Side-chain replacements in a nanobody designed against a CENP-V/GFA domain protein

The target is a CENP-V/GFA domain-containing protein from Pseudomonadota, possibly a single domain of it, and the binder is a 119-residue nanobody. All structures and outcomes here are computed predictions, and none has been tested by experiment.

Target sequence: MSDIYQGSCLCTAVRYELQTAPKAVSHCHCSQCRKGHGALFATYGSVPRGALRILEGADYLTEYPSSESVLRAFCARCGSSLFWSRSQGEFADWISVALATLDTPFTPQKHKHIHLDSAVHGYPHT

Starting design: QVQLVESGGGLVQAGGTLKLSCAASGSDIDDYLMAWYRQAPGKQRELVASIDFFGGTNYADSVKGRFTISKDNAENTLYLRMNSLKPEDTAVYYCKASEELPEGVLDYWGQGTQVTVSS

Structure prediction before any mutation:
Amino acid sequence: MSDIYQGSCLCTAVRYELQTAPKAVSHCHCSQCRKGHGALFATYGSVPRGALRILEGADYLTEYPSSESVLRAFCARCGSSLFWSRSQGEFADWISVALATLDTPFTPQKHKHIHLDSAVHGYPHT
Amino acid sequence: QVQLVESGGGLVQAGGTLKLSCAASGSDIDDYLMAWYRQAPGKQRELVASIDFFGGTNYADSVKGRFTISKDNAENTLYLRMNSLKPEDTAVYYCKASEELPEGVLDYWGQGTQVTVSS
Repeated sequence: MSDIYQGSCLCTAVRYELQTAPKAVSHCHCSQCRKGHGALFATYGSVPRGALRILEGADYLTEYPSSESVLRAFCARCGSSLFWSRSQGEFADWISVALATLDTPFTPQKHKHIHLDSAVHGYPHT
Repeated sequence: QVQLVESGGGLVQAGGTLKLSCAASGSDIDDYLMAWYRQAPGKQRELVASIDFFGGTNYADSVKGRFTISKDNAENTLYLRMNSLKPEDTAVYYCKASEELPEGVLDYWGQGTQVTVSS
């Protein structure tokens, strides 16, 4: 059987399932990721769109077009940022999942920080 | 960043078989959408085949059933097996690795390897 990973938004109204382990794990420090999450960075991993299943609360998922082709999905009830994806192009069949919203333990074999030049400075030193 | 070096090109008769390799260094190819492109003299560079993070493949109509893309994560190498070669397959073949960021897609290219198919 493939590995199964479950996750949810803060209020648990949205519940989802990944039918494969996320790949291409990154910690993104770009300003859109920081503002979209209210955080110093956001950690994402990618799965095929067909591997993501919304188990409950699909009506609460709201998409925000954060750029020309990028859609960010969040729970309209509690505001949890859950996914981002592209509407067109060679990556349109993929979806990136905010890994902090997983309830199933997941430890990536490798990961990287991206956009460190846009990172907020000073917080690691406090 | 990932660096890509193609090899395995050469001169082959029509109907023949050839296997191209793309050795990657600096990053693991498992984190990229990997593809082969080709460019014939006087033509635009065109997609030949792609393979994703999870092993899903896509092929141009002109090569379906004749070409097979594969990768070996342990060797960090992308392959293209080309069967039933035709003169129309004559081109420089390029390896590409692509990664997606929220701000856009980054592409990395090899320098290419020449394939010449004689009649």

Residues are numbered sequentially along each chain, not by an antibody scheme. The starting design sits on the target with all three CDR loops. CDR1 makes salt bridges to the target's Lys23 and Lys110, while Phe53 and Phe54 of CDR2 lie against the target's Lys23 and Trp94. CDR3 stretches across the target's Trp84, Arg86, Phe91, Ile114 and His115, and its Lys96 pairs with the target's Glu90. Each step replaces one binder residue in the incumbent, the best design so far.

The first step is Leu33→Val in CDR1, where the leucine rests against the target's Glu90 and Phe91. With this replacement, the incumbent is predicted to be matched as a binder, and it stays. Valine keeps the contact with Phe91 and gives up Glu90, while the binder's Phe53 gains a backbone hydrogen bond to the target's Lys23. A shorter hydrophobic side chain seems adequate here.

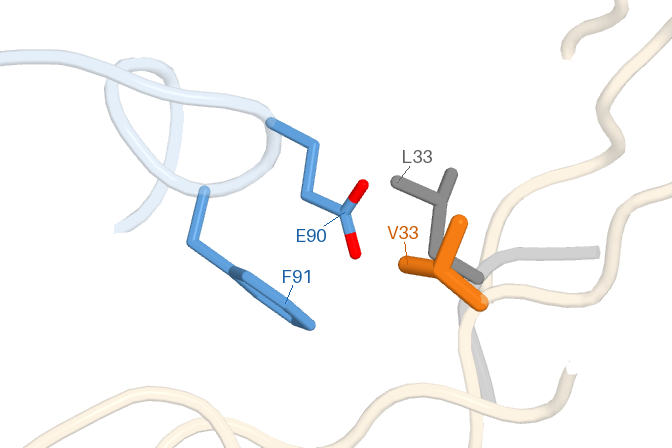
Leu33→Val beside the target's Glu90 and Phe91, with the old side chain in gray, the new one in orange and target residues in blue. These views use one predicted model apiece and draw its polar contacts as dashes; the text counts only contacts that most of the models share.

Next is Asp31→Glu, also in CDR1. The aspartate forms a salt bridge with the target's Lys110. The replacement renders the modelled binder no more or less sticky, so it is not kept. The longer glutamate pairs with the target's Lys112 instead, and the binder's Asp30 loses its salt bridge to the target's Lys23. With several lysines available, an acid can apparently change partners at little cost.

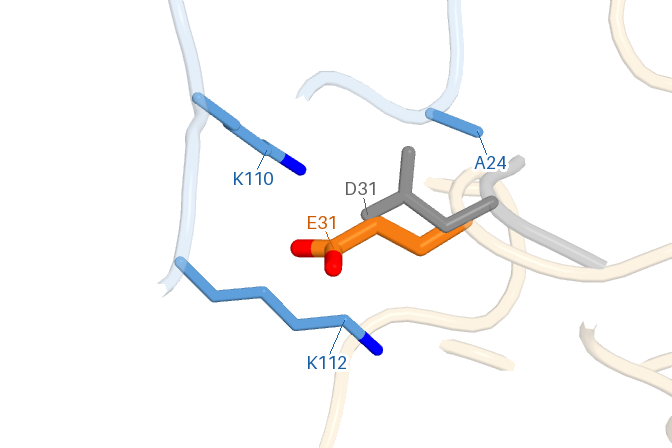
Asp31→Glu with the target's Ala24, Lys110 and Lys112.

Ser98→Asp alters a CDR3 serine that lies against the target's Phe91. The variant looks like a worse binder than the incumbent in the prediction and is dropped. It has no reliable placement on the target, so its contacts cannot be read. A carboxylate is plausibly a poor neighbor for an aromatic ring and for the target's nearby Glu90.

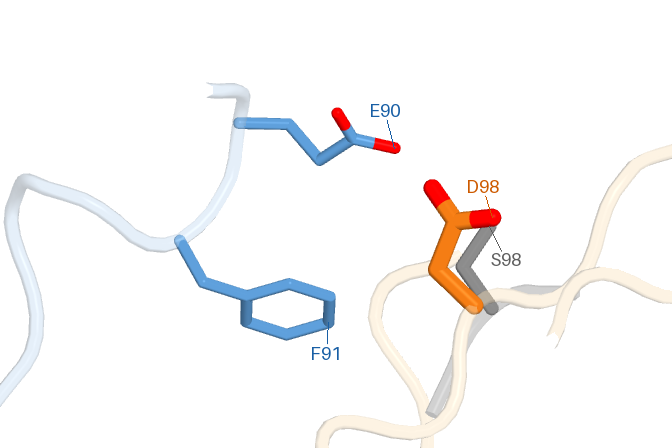
Ser98→Asp with the target's Glu90 and Phe91.

Gly104→Leu adds a side chain at a CDR3 position that only grazes the target's Arg86. Modelled in complex with the target, the variant is seemingly no different as a binder, and the glycine remains. Leu104 hydrogen-bonds to Arg86 through the backbone, and the binder's Phe53 gains a backbone hydrogen bond to the target's Lys23. The leucine side chain finds no surface to cover, which may be why it adds nothing.

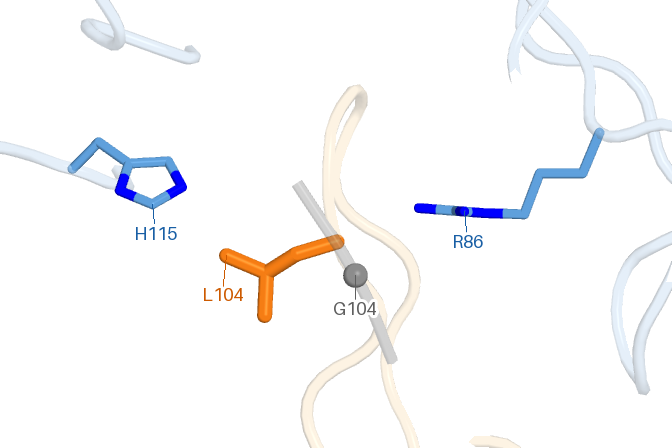
Gly104→Leu with the target's Arg86 and His115.

Phe54→Arg changes a CDR2 ring that touches the target's Thr20, Lys23, Val47, Pro48 and Trp94. With the incumbent as the baseline, the replacement lowers predicted affinity and is set aside. No dependable pose emerges. The likely cause is that a flexible, charged side chain cannot fill this largely nonpolar patch as a ring does, and it would also bring a positive charge close to Lys23.

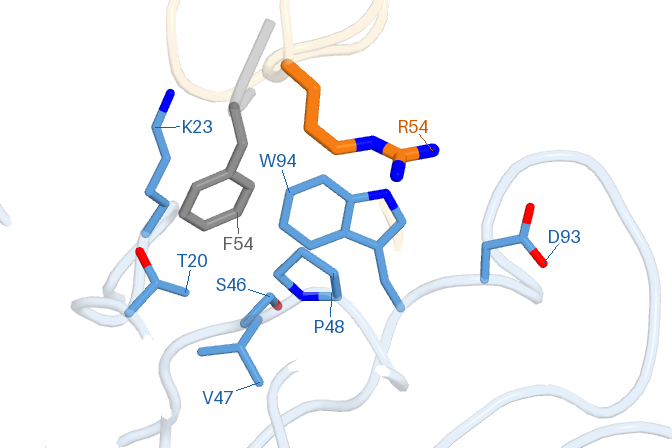
Phe54→Arg among target residues including Thr20, Lys23, Val47, Pro48 and Trp94.

Pro102→Leu falls in the middle of CDR3. The proline sits on the target's Trp84 and makes a backbone hydrogen bond to its Arg86. With leucine in place, the incumbent is predicted to be outperformed, and the variant takes over. Leu102 reaches the target's Cys28, Tyr44 and Ile114 as well as Trp84, which suggests that it fills a hydrophobic pocket the proline only partly occupied. Elsewhere, the binder's Leu33 gains contact with the target's Trp94, and the binder's Leu101 moves its backbone hydrogen bond from the target's Arg86 to His115.

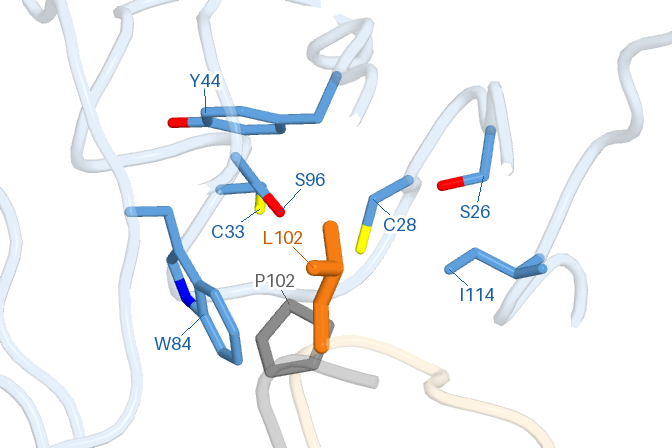
Pro102→Leu among target residues including Cys28, Tyr44, Trp84 and Ile114.

Gly104→Phe is tried on the design carrying Leu102, where the glycine still only brushes the target's Arg86. The replacement renders the binder less sticky in the model and is discarded. The ring does reach the target's Ile114, but the binder's Leu33 and Ser98 lose their contacts with the target's Glu90, and its Phe53 loses a backbone hydrogen bond to Lys23. Leucine was tolerated here in the starting design, so the cost may come from fitting a bulkier, rigid ring into the altered loop.

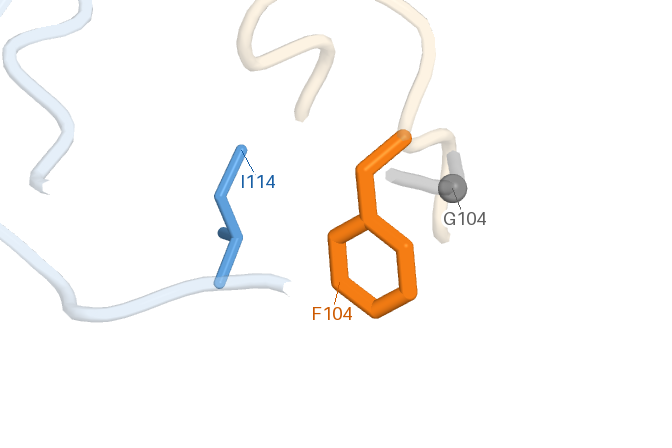
Gly104→Phe with the target's Ile114, the old binder laid onto the new pose.

Ser98→Lys replaces a serine that now hydrogen-bonds to the target's Glu90 as well as touching Phe91. This variant looks like a worse binder than the incumbent, as computed, and is not kept. The pose shifts, and although the lysine still meets Phe91, its charge ends up near the target's Arg86. The binder's Leu33 also leaves the target's Glu90 and Trp94. Since aspartate fared poorly too, the position seems to suit a small, neutral side chain better than either charge.

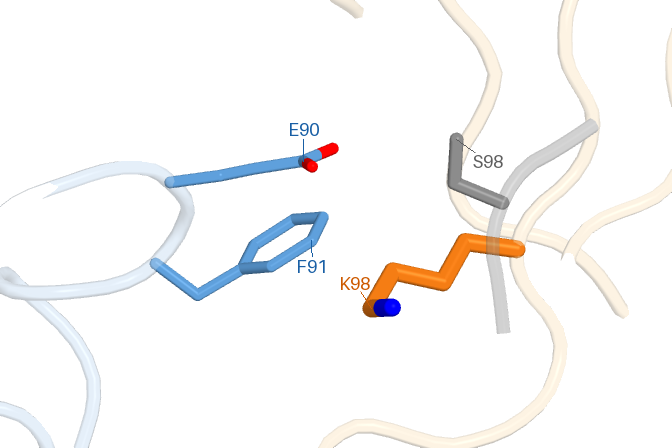
Ser98→Lys with the target's Glu90 and Phe91.

Leu102→Ser puts a small polar residue where leucine contacts the target's Cys28, Tyr44, Trp84 and Ile114. Modelled in complex, the variant is seemingly a weaker binder, so the leucine stays. Serine retains only Trp84, and the backbone hydrogen bond of the binder's Leu101 returns from the target's His115 to Arg86. Leaving the pocket underfilled probably accounts for the loss.

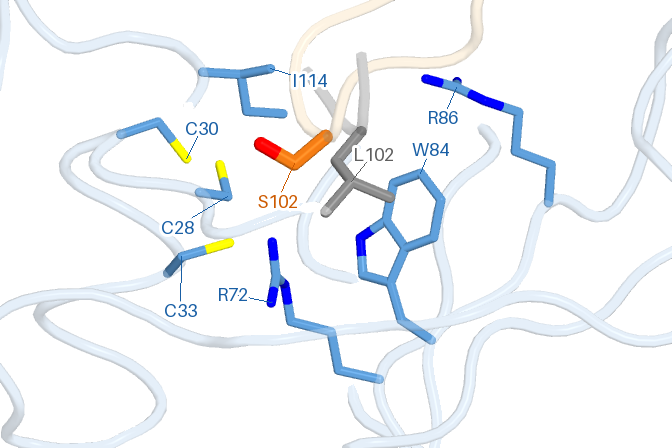
Leu102→Ser among target residues including Cys28, Trp84, Arg86 and Ile114.

Glu100→Leu changes a CDR3 glutamate that lies against the target's Trp84, Arg86 and Phe91 and forms a salt bridge with Arg86. Against the incumbent baseline, predicted affinity falls, and the glutamate is retained. Leucine touches only Phe91, and the binder's Leu33 loses the target's Trp94. Glutamate seems to serve twice in this pose, packing with its carbon chain and pairing with its charge, whereas leucine can only pack.

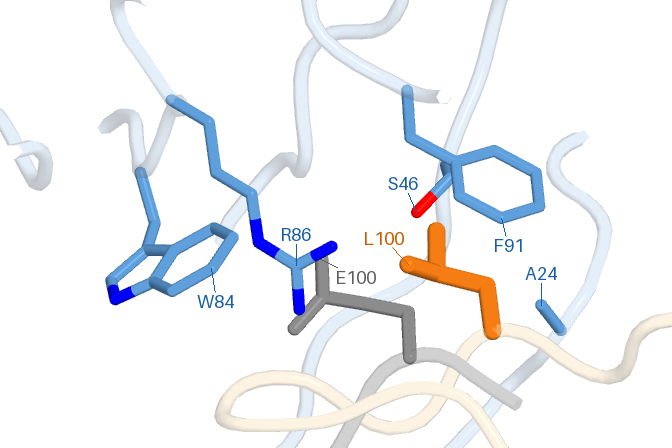
Glu100→Leu with the target's Ala24, Ser46, Trp84, Arg86 and Phe91.

Val105→Glu replaces a CDR3 valine that leans on the target's Phe91. The prediction is that the incumbent is outperformed, and Glu105 is carried forward alongside Leu102. The pose shifts, placing the glutamate against the target's Ile114 and His115. Tyr37 of the binder's framework gains a hydrogen bond to the target's Glu90, and the binder's Glu99 settles against Lys112, while its Asp28 loses a salt bridge to Lys110. The new acid forms no salt bridge itself, so the benefit may lie in the reseating of the whole interface.

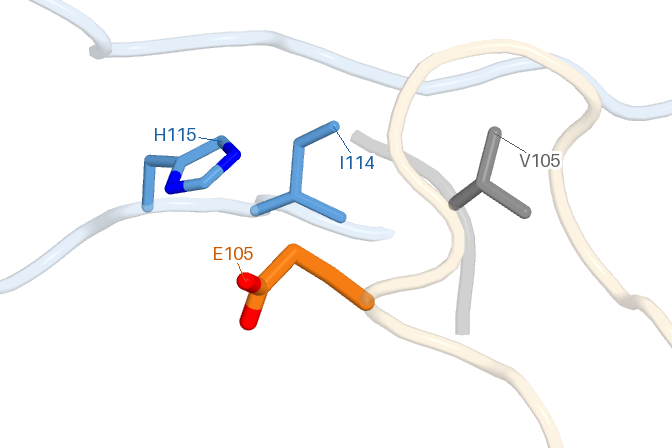
Val105→Glu with the target's Ile114 and His115, the old binder laid onto the new pose.

Leu102→Asn is made in this new pose, where the leucine contacts the target's Tyr44 and Trp84 and makes a backbone hydrogen bond to Arg86. The replacement renders the modelled binder far less sticky and is dropped. Asparagine only skims the target's Trp84, Arg86 and His115. The pose shifts again, and the binder's Tyr37 loses its hydrogen bond to the target's Glu90. Asparagine is close to leucine in size, so this result and the serine one suggest that the pocket needs nonpolar character as well as bulk.

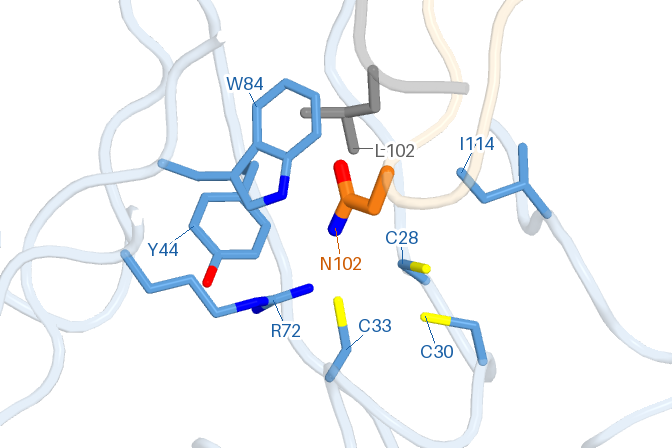
Leu102→Asn among target residues including Cys28, Tyr44, Trp84 and Ile114.

Glu99→Asp shortens a CDR3 acid that rests on the target's Lys112 and forms a salt bridge with it. The variant looks like a better binder than the incumbent in the prediction, and Asp99 joins Leu102 and Glu105. Aspartate keeps both interactions. The binder's Glu100 moves from the target's Ser26 onto Lys112, and its Glu105 comes away from Ile114 and His115. A shorter acid may hold the loop closer to the lysine, but the contacts do not clearly explain the gain.

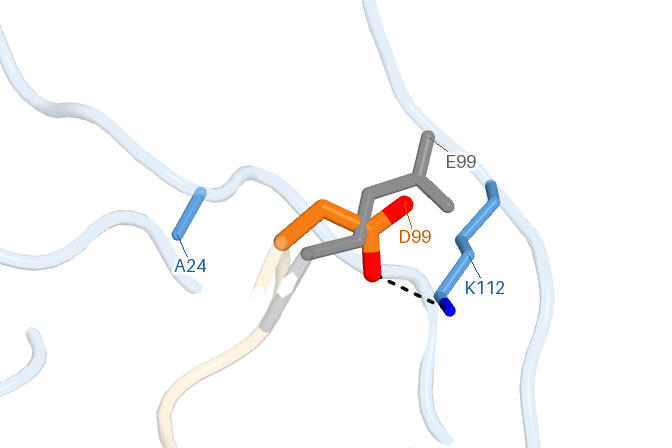
Glu99→Asp with the target's Ala24 and Lys112.

Glu103→Ser trims a CDR3 glutamate that lies against the target's His115. Modelled with the target, the variant is seemingly a weaker binder and is not adopted. Serine still touches His115, and the binder's Leu102 even gains contact with the target's Ile114. The contacts leave this loss unexplained.

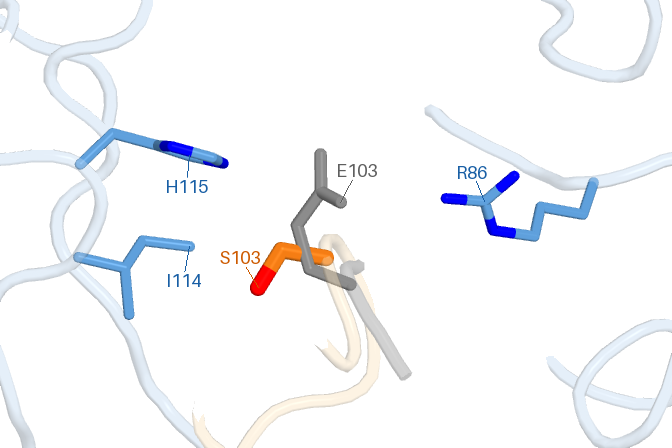
Glu103→Ser with the target's Arg86, Ile114 and His115.

Leu33→Asp changes the CDR1 leucine, which now lies against the target's Phe91 and Trp94. With the incumbent as the baseline, predicted affinity drops sharply, and the leucine is kept. The variant cannot be placed on the target with any certainty. Valine was tolerated here earlier, so the likely trouble is burying a charge against aromatic rings.

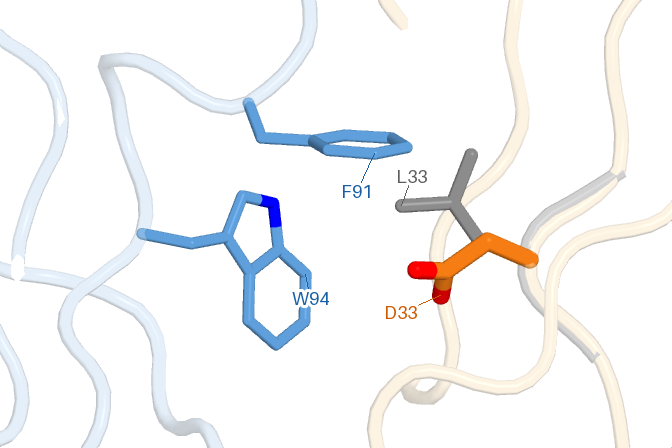
Leu33→Asp with the target's Phe91 and Trp94, the variant laid onto the earlier design's pose.

The best design overall carries Glu99→Asp, Pro102→Leu and Val105→Glu, all in CDR3. It is predicted to bind far better than the starting design, though its modelled interface is only moderately certain.

Final design: QVQLVESGGGLVQAGGTLKLSCAASGSDIDDYLMAWYRQAPGKQRELVASIDFFGGTNYADSVKGRFTISKDNAENTLYLRMNSLKPEDTAVYYCKASDELLEGELDYWGQGTQVTVSS

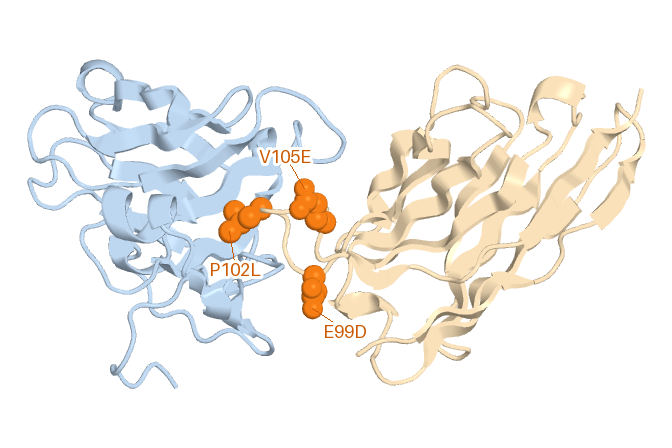
The whole final complex, with the target in pale blue, the binder in pale orange and the side chains that differ from the start as orange spheres.

For this target, the predictions favor hydrophobic anchors with acids around them. The binder's position 102 wants a leucine-like side chain against the target's Tyr44 and Trp84. Position 33 wants an aliphatic residue on the target's Phe91, and Phe54 suits the patch around the target's Pro48 and Trp94. The binder's Phe53 and Leu101 also cover Trp94, though neither was varied.

Among the polar positions, the predictions favor an acid at 31 facing the target's lysines, aspartate at 99 paired with the target's Lys112, and glutamate at 100, 103 and 105. The advantage of Glu105 appears indirect, since it makes no close contact in the final model. The target's Glu90 is held by the binder's Tyr37 and Lys96, both unvaried. The changes to avoid, on these predictions, are a polar residue at 102, an acid at 33, arginine at 54, either charge at 98, leucine at 100, serine at 103 and a bulky ring at 104.